Fitting a nanobody to an acidic helix

One glutamate on the target meets two arginines of the starting nanobody, pairing with the charge of one and lying against the other. It sits on a helix where acidic side chains border a hydrophobic strip. The target is a Ref family recombination enhancement nuclease from Spongiibacteraceae, or possibly one domain of it.

Target sequence: MTLVGRAPTREERLWMDRMVQVGCIVCRLYKKVYTPAEVHHLEGKVKPNAHLLTLPLCPCHHRLPGKAWVSRADGKKVFEAEFMPELDLLEITQALVEEMVLRGYLV

Starting nanobody: QVQLVESGGGLVQAGGSLRLSCAASGITFSSYSMAWYRQDPGKQRALVARIFRNGYILYDDSVKGRFTISRDNAKNTVHLQMNSLKPEDTAVYYCNAQNRRRNLNYWGQGTQVTVSS

Every structure and binding change here comes from a computational model, and none is measured. Numbering runs sequentially along each chain, without an antibody scheme.

At the start, the binder's CDR2 loop covers target L29, I92, A95 and L96 with F52, Y56 and L58, while its R53 forms salt bridges to target D88 and E91. In CDR3, R100 touches target E91 and pairs with E98. Each round alters the working design, meaning the best so far.

1. How does F52->W + Y56->M + R100->K look for binding? Very poor: predicted binding deteriorates sharply, and the starting design stays. Binder F52 and Y56 both rest on target I92 beforehand, but the variant cannot be placed reliably. A bulkier ring at one position and no ring at the other may spoil that fit.

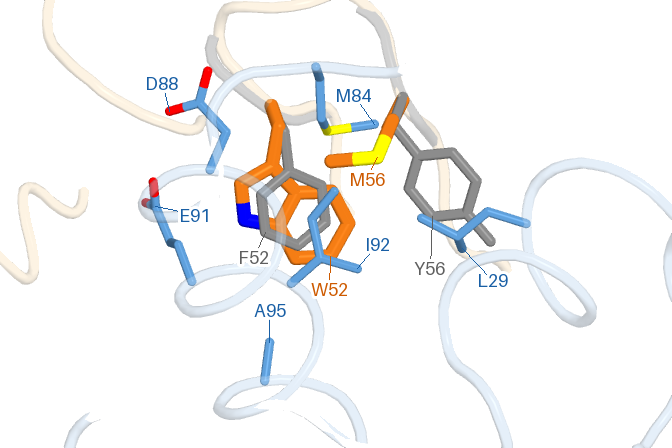
F52->W + Y56->M on the earlier pose near target L29, I92 and A95, with old side chains gray, new ones orange and target residues blue. In every panel, a dashed line is a polar contact in that particular model; some don't hold up in repeat predictions, and the text doesn't count them.

2. Does S33->D + R53->E + L58->R damage binding? It does, severely, in the prediction. No dependable pose emerges, but the chemistry suggests why: glutamate would face the like charges of target D88 and E91, and arginine would bring charge to the hydrophobic contact with target L96.

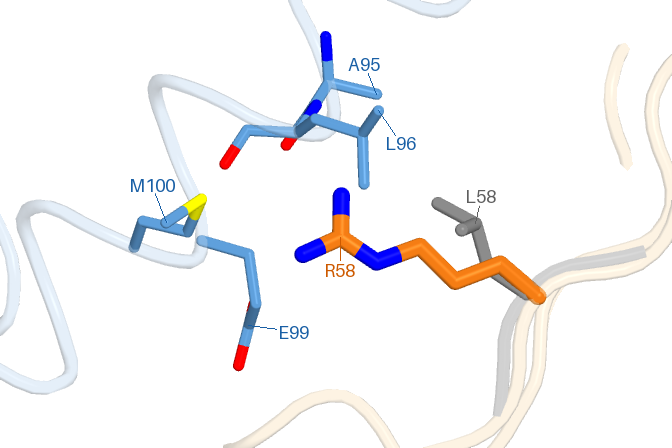
L58->R on the earlier pose, near target A95, L96 and E99.

3. How does S33->N + F52->I + R100->A change affinity? It is expected to fall steeply. The new contacts are uncertain, though alanine cannot keep arginine's salt bridge to target E98, and isoleucine may cover target I92 and A95 less well than a flat ring.

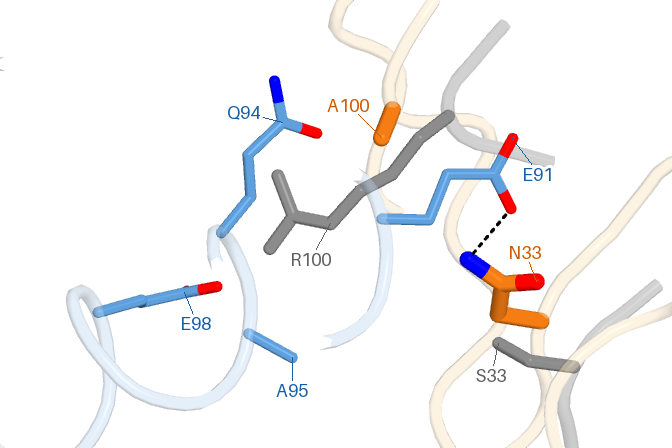
R100->A + S33->N, with target E91, Q94 and E98.

4. How does R100->W + L104->I + N105->H look? Promising: modelled binding improves, and this becomes the working design. Binder position 100 gives up its salt bridge to target E98 and lays tryptophan against Q94 and A95. The broad ring may repay the lost charge pair, although the other CDR3 replacements, neither in steady contact, could contribute.

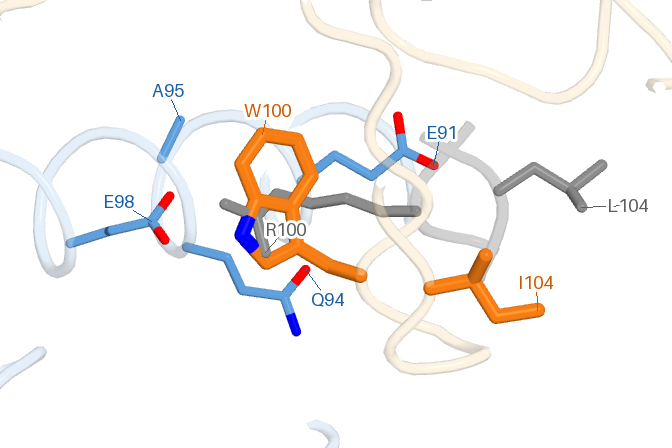
R100->W + L104->I, with target Q94, A95 and E98.

5. Does S31->D + Q98->R + N99->Q harm binding? It doesn't; predicted binding improves, and all three carry forward. Binder R98 forms a salt bridge to target E98 where glutamine had no lasting contact, plausibly supplying the partner that acid had lost. Binder positions 31 and 99 stay off the interface. Elsewhere, binder H105 gains a hydrogen bond to target E98, binder Y56 gains one to the backbone of target L29, and framework Y37 settles against target E99, while binder W100 leaves target A95.

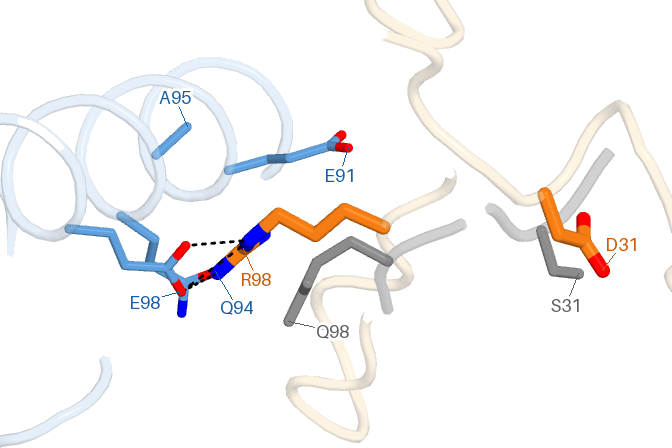
Q98->R + S31->D, with target Q94, A95 and E98.

6. What does F52->R + R98->K + W100->K do to affinity? The model lowers it greatly and finds no trustworthy pose. Binder F52 had covered target E91, I92 and A95, with W100 also against that glutamate. Even on an acidic helix, positive charge seems a poor substitute for aromatic packing.

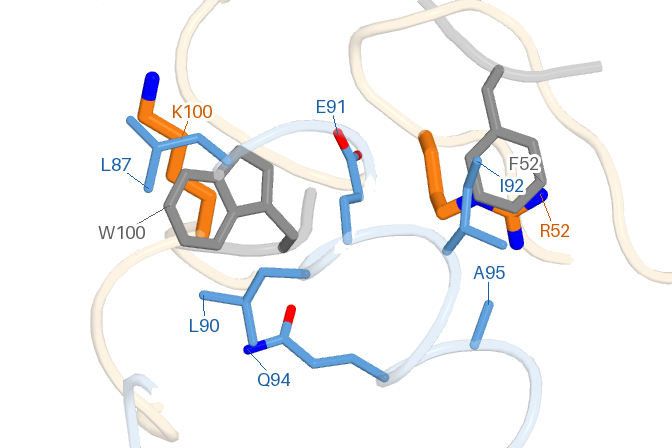
W100->K + F52->R, with target E91, I92 and A95.

7. What is the outlook for L58->I + R102->T + N103->G? Good: computed binding improves, and the working design takes all three. Binder I58 meets target L96 as leucine did, T102 makes no steady contact, and position 103 still only grazes target E98. Binder Y56 gains a hydrogen bond to target K32 as binder N54 loses one to target D88. These contacts do not clearly explain the gain.

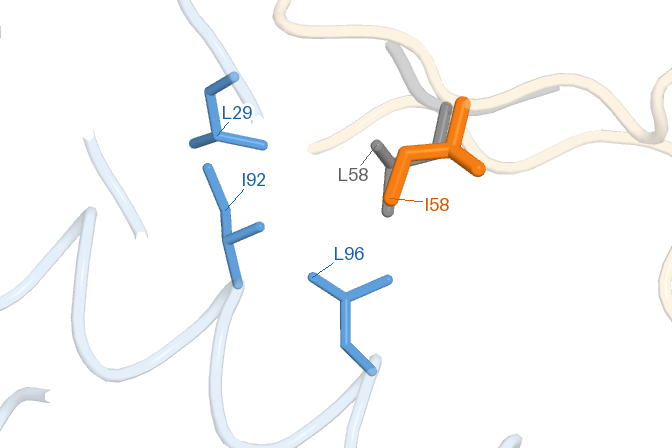
L58->I, with target L29, I92 and L96.

8. Does R50->I + Y56->I + R98->H hurt binding? Yes, predicted binding suffers badly. The variant's placement is unresolved, but isoleucine lacks the hydroxyl of binder Y56, which hydrogen-bonds to target L29 and K32. Histidine, shorter than arginine and mostly neutral, is also unlikely to sustain the salt bridge to target E98.

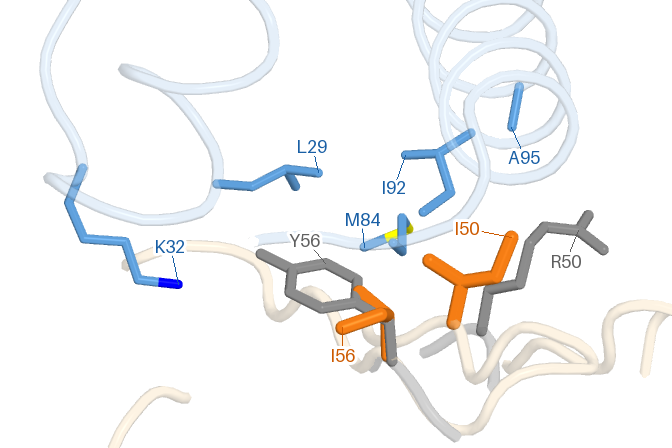
Y56->I + R50->I, with target L29, K32, I92 and A95.

9. How does Q99->D + I104->L + H105->N affect affinity? The prediction lowers it, so the working design stands. Binder H105's hydrogen bond to target E98 gives way to a glancing touch from asparagine, a plausible cause. Binder positions 99 and 104 have no steady contact before or after, but could influence the shape of CDR3.

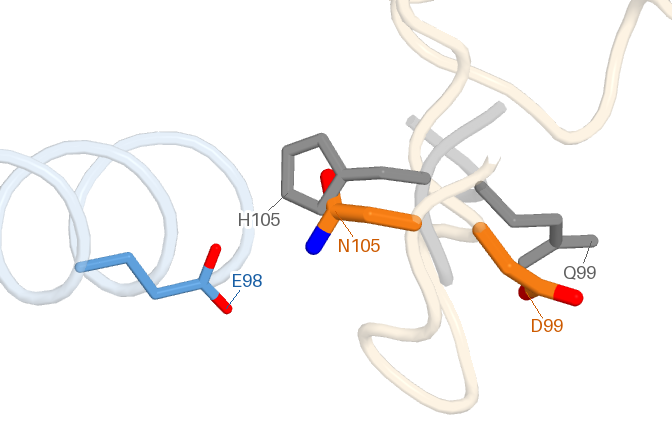
H105->N + Q99->D, with target E98.

10. How does I58->L + Q99->L + H105->N look for binding? Poor; modelled binding weakens. Binder L58 still meets target L96, but N105 again misses the hydrogen bond to target E98. Binder Y56 also loses its bond to target K32. A restored bond from binder N54 to target D88 and added packing by binder R98 apparently fail to compensate.

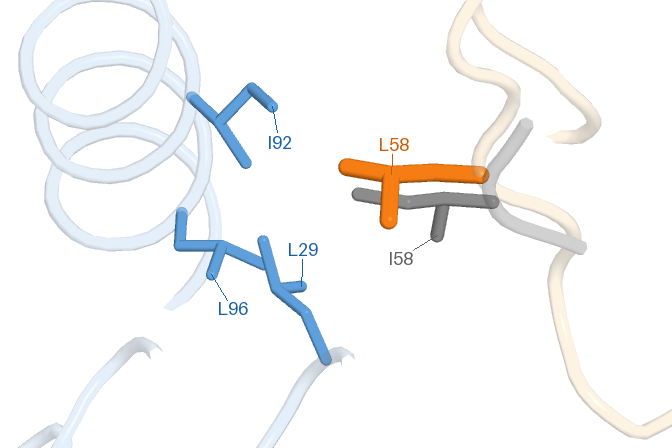
I58->L, with target L29, I92 and L96.

11. Is R53->F + I58->V + G103->A damaging? It is, with a large predicted loss of binding and no reliable pose. Phenylalanine cannot reproduce binder R53's salt bridges to target D88 and E91, and the smaller valine may fall short of target L96.

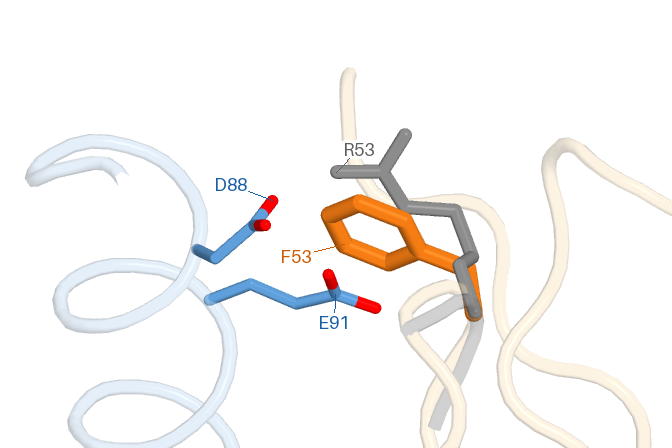
R53->F on the earlier pose, near target D88 and E91.

12. Where does S33->K + F52->L + H105->R take affinity? Far lower, the model predicts. With the new arrangement uncertain, the suspects are the missing ring over target I92 and A95, the replaced histidine at target E98, and a long lysine where a CDR1 serine just brushed target E91.

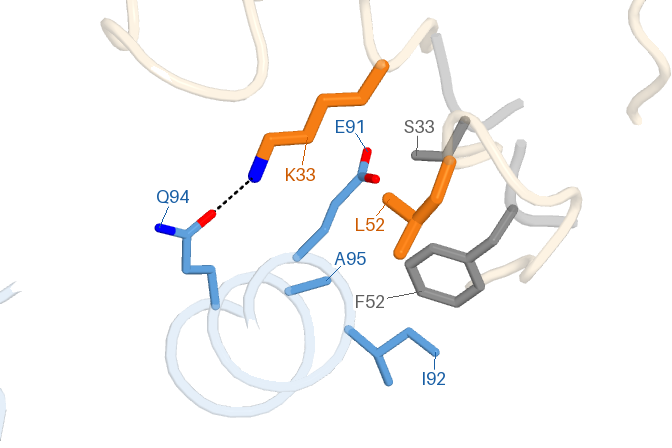
F52->L + S33->K, with target E91, I92 and A95.

13. What are the prospects for R53->Y + Y56->D + R98->Y? Very poor: computed binding drops steeply, and the pose is undetermined. The arginines that pair with target D88, E91 and E98 are both gone. Aspartate also brings negative charge to a spot beside target L29 and I92, which probably prefer a nonpolar neighbor.

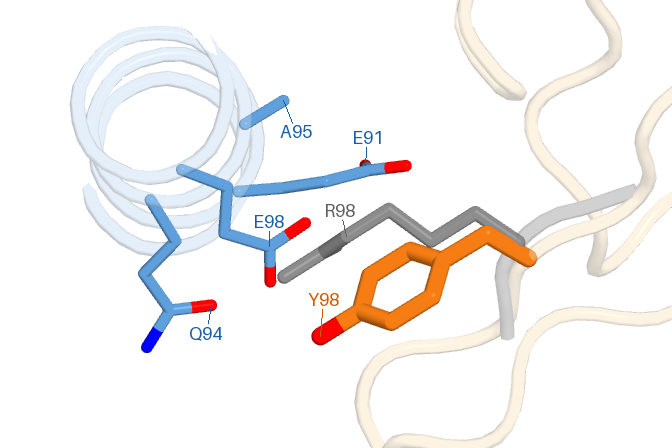
R98->Y on the earlier pose, near target A95 and E98.

14. Does Y56->F + I58->F + R98->K impair binding? Yes, heavily, according to the model. Binder F56 still lies against target L29 and I92 but, lacking a hydroxyl, loses the hydrogen bonds to L29 and K32. Binder F58 loses touch with target L96, and framework Y37 parts from target E99. Binder K98 keeps the salt bridge, which suggests that the trouble lies mainly in CDR2.

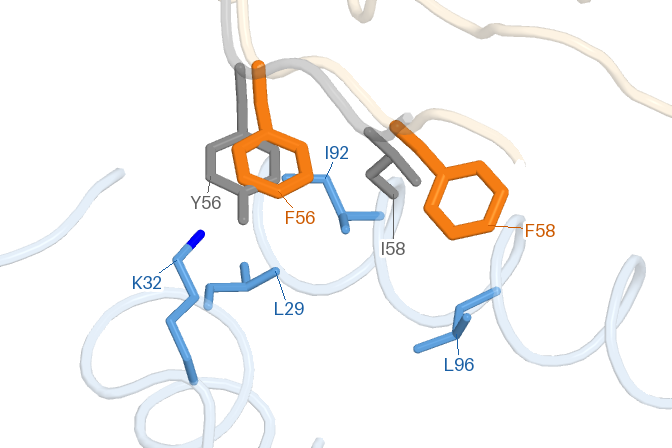
Y56->F + I58->F, with target L29, K32, I92 and L96.

15. How does F52->G + R53->Y + Y56->Q change affinity? It is predicted to plunge. No convincing complex is available to inspect, but CDR2 gives up both original rings over target I92 along with the charge facing target D88 and E91, probably removing much of its grip.

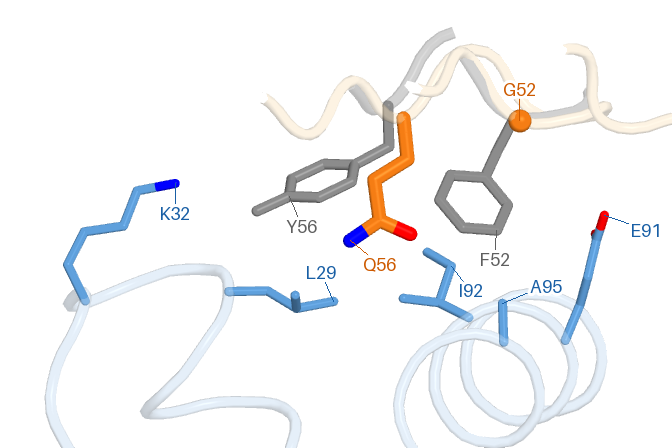
Y56->Q + F52->G on the earlier pose, near target L29, K32 and I92.

16. How does S33->G + F52->R + R53->K fare? Badly; predicted binding is far weaker, with no settled pose. As in round 6, arginine at binder position 52 would put charge over target I92 and A95. Lysine stays positive, but may span target D88 and E91 less well than arginine's forked tip.

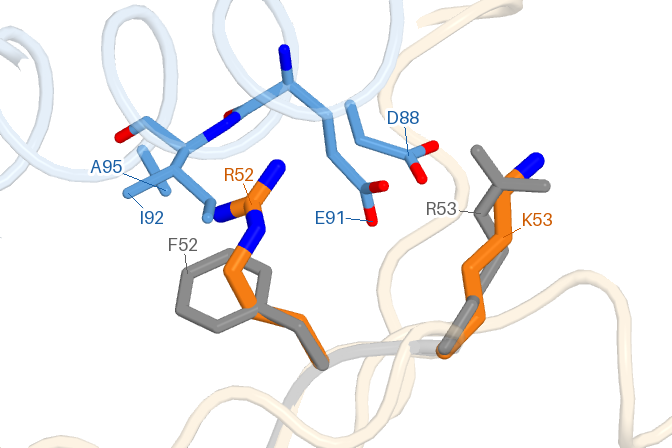
F52->R + R53->K on the earlier pose, near target D88, E91 and I92.

17. Does F29->L + R98->K + G103->N cost any binding? It does; modelled binding declines. Lysine only skims target Q94 and E98, where arginine had a salt bridge and lay against target A95. Binder Y56 also loses its bond to target K32, though W100 gains contact with target L90. Binder positions 29 and 103 remain marginal, so the lost salt bridge is a likely contributor.

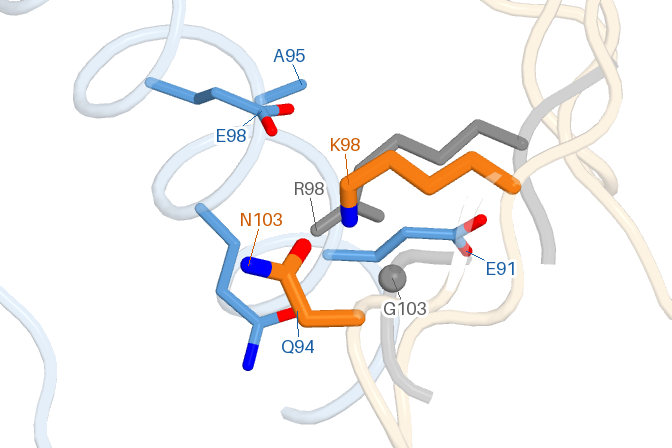
R98->K + G103->N, with target Q94, A95 and E98.

The best design comes from round 7 and carries the replacements of rounds 4, 5 and 7. It is predicted to bind far better than the start, with a confidently modelled interface.

Final sequence: QVQLVESGGGLVQAGGSLRLSCAASGITFSDYSMAWYRQDPGKQRALVARIFRNGYIIYDDSVKGRFTISRDNAKNTVHLQMNSLKPEDTAVYYCNARQWRTGIHYWGQGTQVTVSS

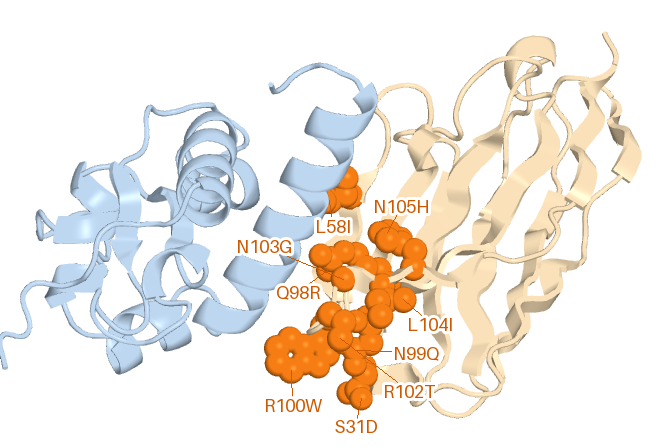
The final complex, with the target pale blue, the binder pale orange and side chains that differ from the start as orange spheres.

For this target, the predictions favor a hydrophobic center with partners for the surrounding acids. In the center, they favor binder F52 over target I92 and A95, an aliphatic side chain such as I58 against target L96, and Y56, whose ring and hydroxyl together engage target L29, I92 and K32.

Around it, they favor binder R53 facing target D88 and E91, and binder R98 with H105 at target E98. Binder W100 adds a ring against target E91, while framework Y37 and L47 meet target E99.

The binder changes to avoid are charge in the center, loss of either arginine or the tyrosine hydroxyl, a ring at position 58 and asparagine at 105. Because every round combines replacements, these preferences are inferred from patterns, and no single replacement is tested alone.